# Designing a minibinder for a Chloroflexota DUF4304 protein

The target is a DUF4304 domain-containing protein from Chloroflexota.

Target sequence: MTSEVSPSWQLFIDQHPQCMKVLRQLSNLEWYQTGGWSSFIGPYHAGIYMQVAKGNWYNYGLDGIHFEFGLTQESLDAKTLSIDLHVCHKNLFDREKFNALTIDRLEEVANGWEAEGIRFSRTNLTDRMSLPVRFTKTGFGKQVSAALTQMSELAPIIDDGLNRL

Starting binder sequence: MTYEEKLKRFKELAEEIGLDPGEIVAYFEGDMSYDDFGITIRNTLAELARYEDIEDPEVRKKLEEFFRLFDELMEELKQ

Predicted starting complex, target first:
């Protein structure tokens, strides 16, 4: 018997195991094990999303500094997603000062990456950068965790920026 | 099914899948503001994200019914 659950909930249920594979891969990585990292997998707008953040990144309430990707039907059809660096809350820390302290160094690291299609914004205070990821169904966990490992290179810059507020 | 019957079944399903729906139920019973509800539901469903056996057909069937009832209860709150 077919369920009448909404497409968004169905996508969450169907793709939850893929996000768990990413978490399992991350849990085996030294940078994740030793850096005070946590992950959240949840429903969002037409699909499922995953956030990855450190404890000192003000991400309680899921609205601080985090890496985030989502899976929608469109991303599944295209077999691509992006991992975004978000700097969200205006009132938890001085976001303009944080961005001024970090933006050049973040851009320098991103420019050194060999990935095609990286987006970096100097003017969008919230949606700082995106790393595109092509994936296959069977390789999803490894492919996304590898991209998150690349994004983790930004963490010392983010930590230093927060320490200087 | 009536709103009350749906809410009762929703609570039963949550228990069967190992989820504590207490704060979500508080919203459906009118004991929680909408602003608090958004954070609460995301935090509650994060417990499902750590549930290792979501691929079990019986668990999936219950989750599908759980989310269907959630949507129906939300719709009835709006009218």
């Amino acid at each position: 018997m077919t369920s009448e659950v909404s497409p968004s909930w169905q996508l969450f249920i169907d793709q939850h195991p893929q996000c768990m594979k990413v978490l399992r891969q991350l849990s085996n990585l030294e940078w994740y094990q030793t850096g005070g990292w946590s992950s959240f997998i949840g429903p969002y707008h037409a699909g499922i999303y995953m956030q990855v953040a450190k404890g000192n990144w003000y991400n309680y309430g899921l609205d601080g500094i985090h890496f985030e990707f989502g899976l929608t039907q469109e991303s599944l059809d295209a077999k691509t997603l992006s991992i975004d660096l978000h700097v969200c809350h205006k009132n938890l820390f001085d976001r303009e000062k944080f961005n001024a302290l970090t933006i050049d160094r973040l851009e320098e690291v991103a420019n050194g990456w060999e990935a095609e299609g990286i987006r970096f914004s100097r003017t969008n205070l919230t949606d700082r950068m995106s790393l595109p990821v092509r994936f296959t169904k069977t390789g999803f966990g490894k492919q996304v965790s590898a991209a998150l490992t690349q994004m983790s290179e930004l963490a010392p810059i983010i930590d230093d920026g927060l320490n200087r507020l | 099914m009536t709103y009350e019957e749906k809410l009762k079944r929703f609570k039963e399903l949550a228990e069967e899948i190992g989820l504590d729906p207490g704060e979500i139920v508080a919203y459906f019973e009118g004991d929680m503001s909408y602003d608090d509800f958004g954070i609460t539901i995301r935090n509650t469903l994060a417990e499902l994200a750590r549930y290792e056996d979501i691929e079990d057909p019986e668990v999936r069937k219950k989750l599908e019914e759980f989310f269907r009832l959630f949507d129906e209860l939300m719709e009835e709150l709006k009218q």

All structures and outcomes here are computed predictions rather than measurements, and real binding may differ.

## The contact faces of binder helices 3 and 4

How is predicted binding affected by E64Q and R68I?

Positively. Both substitutions lie in binder helix 4. Gln64 keeps the hydrogen bond that glutamate makes to target Gln10 and adds packing against target Val5. Where Arg68 rests against target Glu4 alone, Ile68 covers Ser3, Glu4 and Val5. Uncharged side chains may fit this stretch more closely, though neither can be credited separately. This variant becomes the template, the best design so far, on which the next step builds.

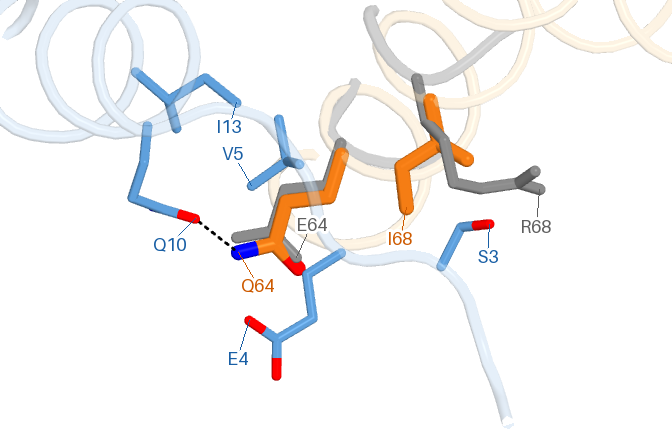
R68I and E64Q beside target Ser3, Glu4, Val5 and Gln10, with old side chains gray, new ones orange and target residues blue. Only one of the repeated predictions is pictured each time, with dashes for its possible hydrogen bonds; the description keeps to bonds found in a majority of the models.

I41F, A49S and E52V: keep or toss, binding-wise?

Keep; predicted binding improves. In helix 3, the binder's Ile41 has no lasting contact, whereas the larger Phe41 reaches target Trp9, plausibly a good aromatic pairing. Binder Ala49 touches the target's own Ile41, while Ser49 meets target Met20 instead. Loop position 52 engages the target neither before nor after. All three substitutions enter the template and share the credit.

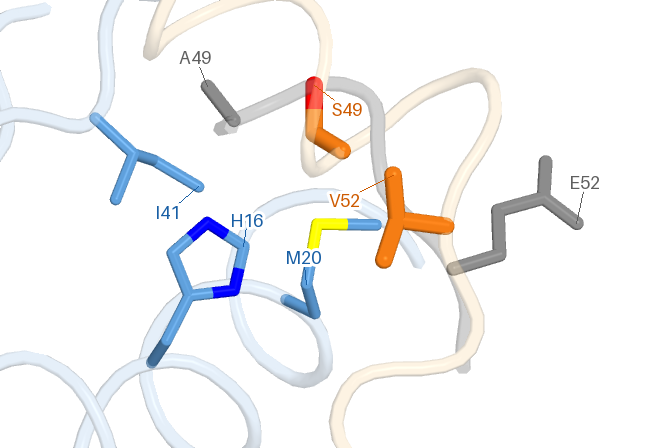
A49S and E52V with target His16, Met20 and Ile41.

## Around the target's Trp9 and Ile13

Is binding to the target expected to be enhanced by the F67Q variant?

No, greatly diminished. Phe67, in binder helix 4, nestles against Trp9, Phe12 and Ile13, a hydrophobic patch on one face of a target helix. With glutamine there, the binder cannot be placed reliably. A polar amide is probably a poor replacement for a ring that shields this patch from water. The template keeps Phe67.

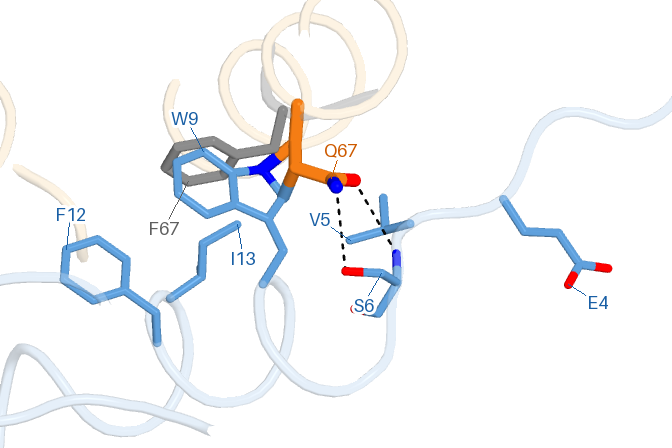
F67Q facing target Trp9, Phe12 and Ile13.

How does F67R affect modelled binding?

Very negatively, and the template stands. The ring's packing on target Trp9, Phe12 and Ile13 gives way to an uncertain binding arrangement. Arginine is large, so bulk alone seems insufficient, and burying its charge among nonpolar residues is likely to be costly.

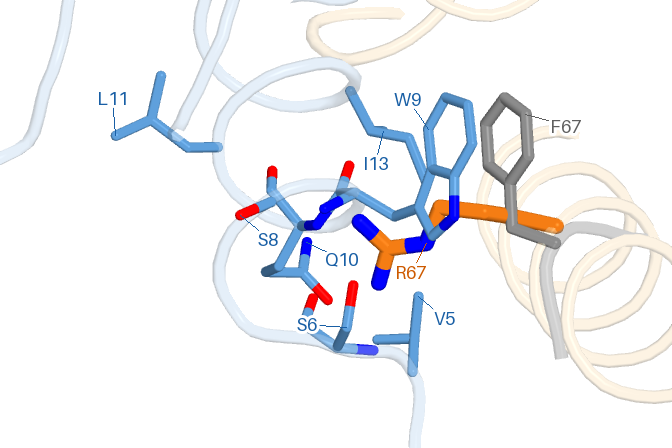
F67R overlaid on the template's pose, near target Trp9, Gln10 and Ile13.

N43D, L48M and F67I: keep or toss?

Toss; predicted binding worsens sharply. In the template, binder Asn43 has no stable partner, Leu48 leans on target Phe12, and Phe67 covers the hydrophobic patch. The variant finds no dependable position. Isoleucine is hydrophobic but branched, and may lack the ring's reach, although the two helix 3 substitutions could also contribute.

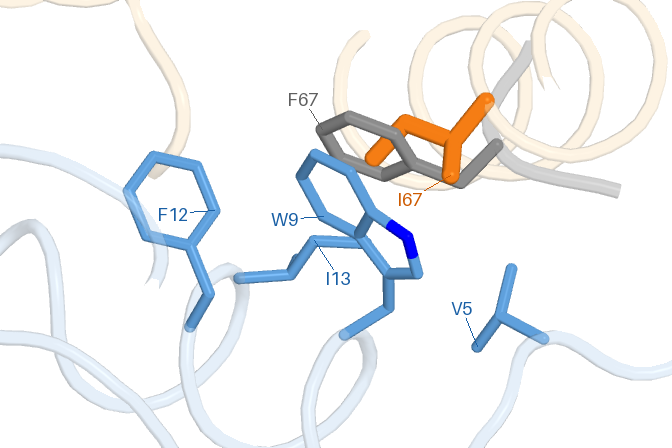
F67I among target Val5, Trp9, Phe12 and Ile13.

Is computed binding enhanced by R60M together with L63F?

No, it is much diminished, and both are dropped. In binder helix 4, Arg60 forms a salt bridge with target Asp14, packs against target Ile13 and hydrogen-bonds to that residue's backbone. Binder Leu63 also touches Ile13. The variant's contacts are too uncertain to read. Methionine cannot supply arginine's polar bonds, and phenylalanine may crowd Ile13, but this step does not separate those explanations.

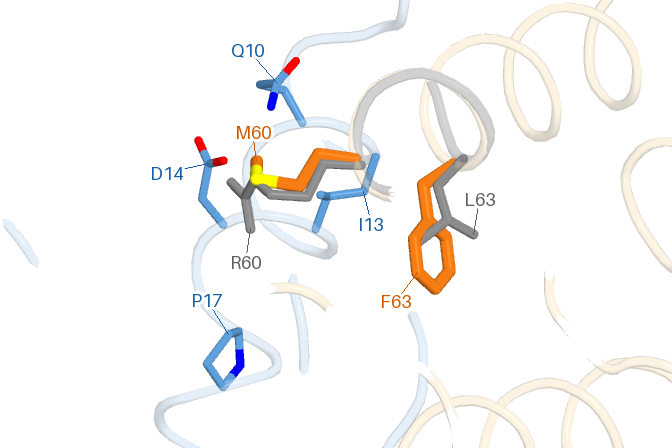
R60M and L63F superimposed on the template's pose, with target Ile13, Asp14 and Pro17.

How is predicted binding affected by L45H, E55D and R60L?

Negatively, by a wide margin. Binder Leu45, in helix 3, sits against target Trp9 and Pro43, loop residue Glu55 touches target Pro17, and Arg60 holds target Ile13 and Asp14. Changing all three leaves no convincing complex. A more polar residue at 45, a shorter one at 55 or the lost charge at 60 could each be responsible. None is retained.

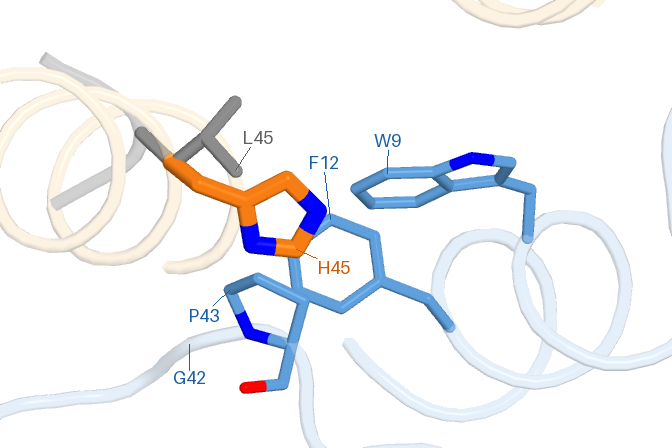
L45H laid onto the template's pose, beside target Trp9, Phe12 and Pro43.

E55A with F67Y: keep or toss, as far as binding goes?

Toss; expected binding is far worse, and the binder's placement becomes doubtful. Alanine trims away most of the loop side chain that meets target Pro17. Tyrosine preserves the ring facing target Trp9, Phe12 and Ile13, but adds a hydroxyl that may lack room or a bonding partner. Either substitution might account for the loss.

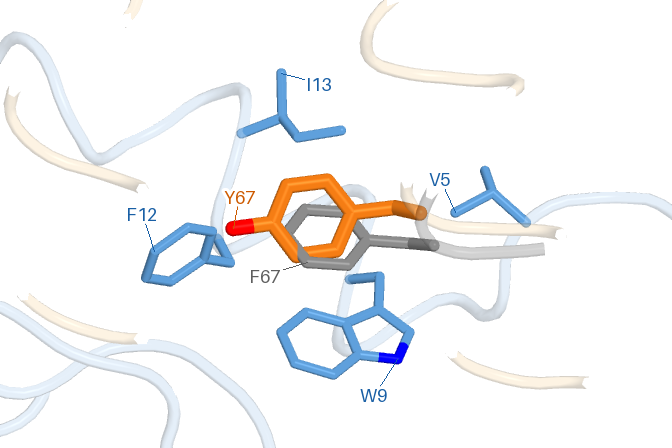
F67Y overlaid on the template's pose, with target Val5, Trp9, Phe12 and Ile13.

Does the variant carrying N43I, F67V and D71V enhance modelled binding?

No, it diminishes it severely, so the template is unchanged. Binder Asn43 has no regular contact to lose. Valine at 67, however, offers the hydrophobic patch much less surface than phenylalanine, and valine at 71 cannot reproduce the hydrogen bond from binder Asp71 to target Trp9. No trustworthy arrangement emerges, perhaps because two helix 4 contacts with that tryptophan are disturbed together.

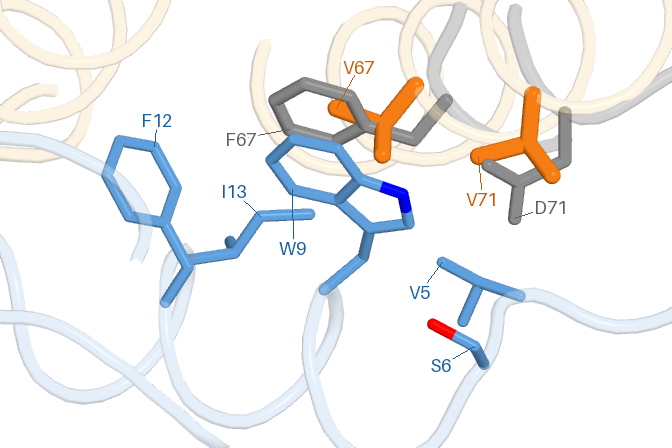
F67V and D71V placed on the template's pose, near target Ser6, Trp9, Phe12 and Ile13.

## The target's strands and the binder's periphery

How do R42K and R60K affect predicted binding?

They don't, really. In binder helix 3, Arg42 lies against target Phe40 and Leu62. Lys42 keeps Phe40 and trades Leu62 for a hydrogen bond to the backbone of target Gly61. Binder Lys60 still touches target Ile13 but loses the backbone hydrogen bond and the salt bridge to Asp14. Gains and losses may cancel, or a long, positive side chain may be enough at each site. The template retains both arginines.

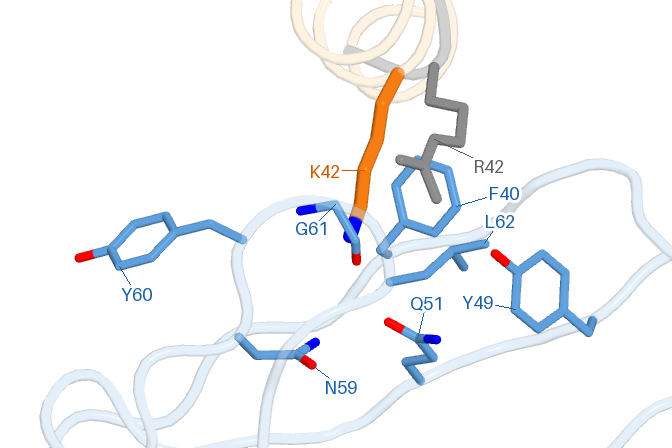
R42K with target Phe40, Tyr49, Gly61 and Leu62.

K78N: keep or toss, binding-wise?

Keep; computed binding improves, and Asn78 joins the template. This position lies near the end of binder helix 4, where neither lysine nor asparagine makes a persistent contact with the target. The contacts do not explain the gain.

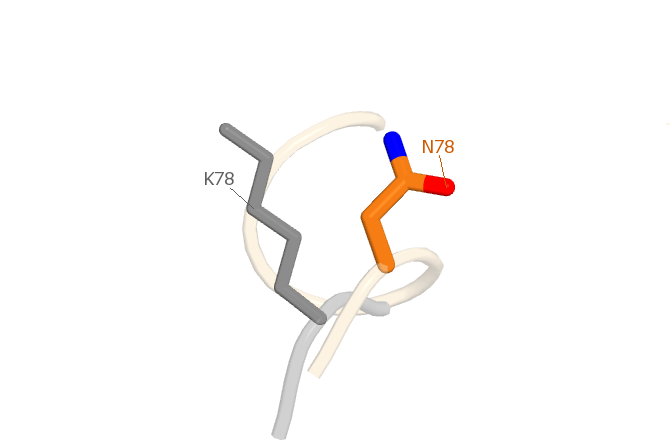
K78N, with no target residue near enough to be drawn.

Is predicted binding enhanced by L48E, R50P and I54V?

Yes, enhanced, and all three are carried forward. Binder Glu48 gives up leucine's contact with target Phe12. In the following loop, Pro50 meets target Ile41, where Arg50 has no steady partner, and Val54 touches target Ile13 and His16 in place of isoleucine's His16 and Pro17.

Neighbouring contacts shift too. Binder Ala46 gains a backbone-to-backbone hydrogen bond with target Ile41, and binder Asn43 reaches target Leu62. Target Phe40 loses binder Arg42 but gains Glu47. Proline's rigidity might help seat helix 3 against the target strand, though the benefit belongs to the group.

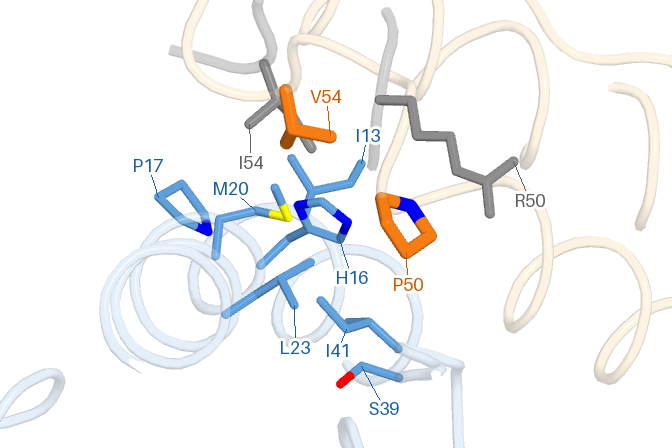
I54V and R50P with target Ile13, His16, Pro17 and Ile41.

How is expected binding affected by E4Q, I24T and K61R?

Hardly at all. These positions, in binder helices 1, 2 and 4 respectively, make no consistent contact with the target in either form, which fits the neutral result. The template stays as it is.

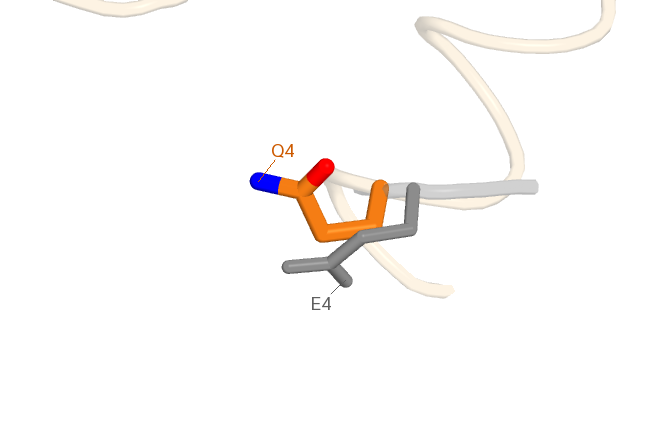
E4Q on the binder, with no target residue within drawing range.

## The target's N-terminus and the central interface

P21V with E72Q: keep or toss?

Keep; modelled binding improves, and both enter the template. Binder loop position 21 has no firm contact either way. In helix 4, Glu72 is also unengaged, but Gln72 packs against target Met1 and Thr2 and hydrogen-bonds to the Thr2 backbone. That threonine also gains packing from binder Asp71 and hydrogen bonds from binder Glu75. Meanwhile, binder Leu45 loses target Trp9, and binder Gln64 loses target Val5. The new hold on the N-terminus seems to outweigh these losses, perhaps because a neutral amide can both donate and accept hydrogen bonds, but an indirect role for P21V remains possible.

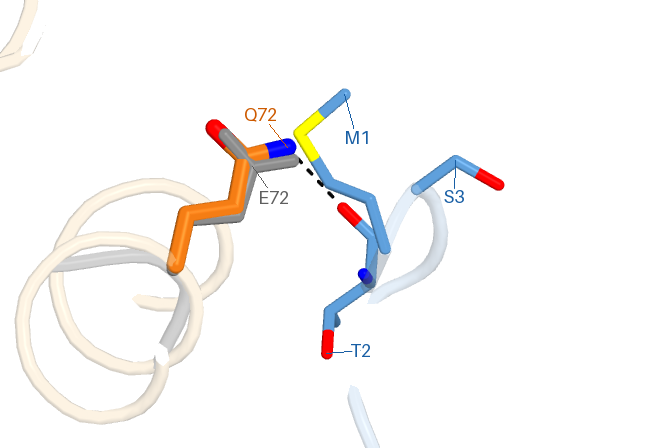
E72Q beside target Met1, Thr2 and Ser3.

Is binding predicted to be enhanced by F67Y with Q72F?

No, strongly diminished, with no well-defined complex, and neither is kept. Phenylalanine at binder position 72 lacks the amide available to bond with target Thr2, while Tyr67 again brings a hydroxyl to target Trp9, Phe12 and Ile13. Both variants containing F67Y fare badly, which casts suspicion on tyrosine without isolating it.

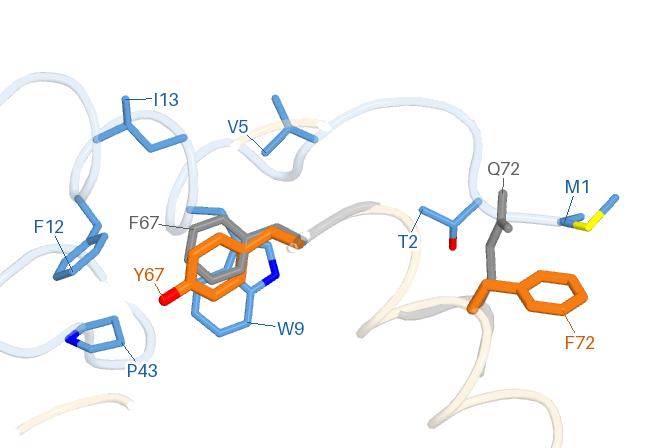
F67Y and Q72F overlaid on the template's pose, with target Met1, Thr2, Trp9, Phe12 and Ile13.

How is computed binding affected by A46V and V54S?

Very negatively, so both are discarded. In the template, binder Ala46 bonds backbone to backbone with target Ile41, and Val54 rests on target Ile13 and His16. The variant's position on the target is unresolved. A branched valine at 46 may obstruct the close backbone approach, while serine at 54 may sacrifice nonpolar packing.

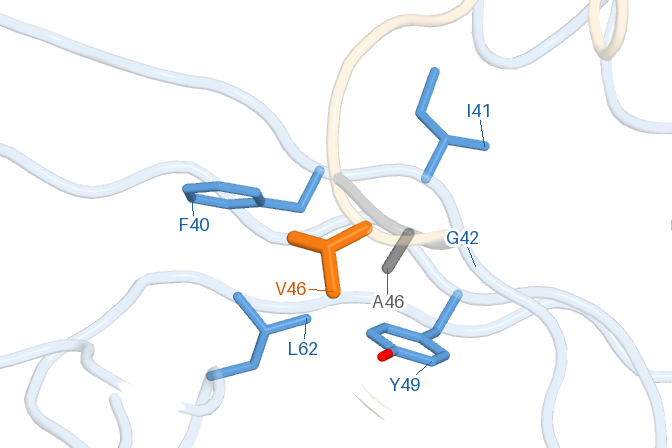
A46V laid onto the template's pose, near target Phe40, Ile41 and Gly42.

## The whole interface

The best design combines I41F, L48E, A49S, R50P, E52V, I54V, E64Q, R68I and E72Q with the outlying P21V and K78N. Its predicted binding is far better than the starting design's, and its interface is modelled with confidence.

Best binder sequence: MTYEEKLKRFKELAEEIGLDVGEIVAYFEGDMSYDDFGITFRNTLAEESPYVDVEDPEVRKKLQEFFILFDQLMEELNQ

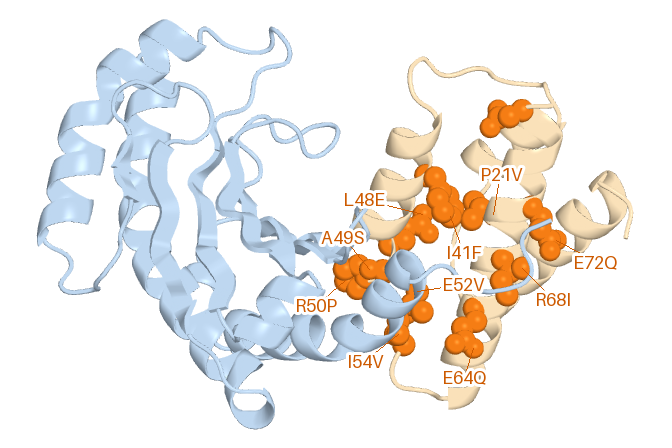
The whole final complex, with the target pale blue, the binder pale orange and side chains that differ from the start as orange spheres.

The predictions most clearly favor phenylalanine at binder position 67, against target Trp9, Phe12 and Ile13. Hydrophobic binder residues surround it: Phe41 and Phe70 on Trp9, and Val54 and Leu63 on Ile13. At the polar rim, binder Asp71 bonds to target Trp9, Gln64 to target Gln10, and Arg60 to target Asp14, although lysine at 60 is tolerated alongside R42K.

Along the target's strand, the favored arrangement has a small binder Ala46 and a polar Ser49 bonding to the backbone of target Ile41, with Pro50 packed alongside and Leu45 on target Pro43. At the target's N-terminus, it combines nonpolar binder Ile68 with hydrogen-bonding Gln72 and Glu75.

The predictions argue most directly against polar or charged replacements for Phe67. With less certainty, since the substitutions come in groups, they also disfavor aliphatic residues or tyrosine at 67, uncharged residues at 60, hydrophobic ones at 71 or 72, and extra bulk at 46 paired with a polar residue at 54.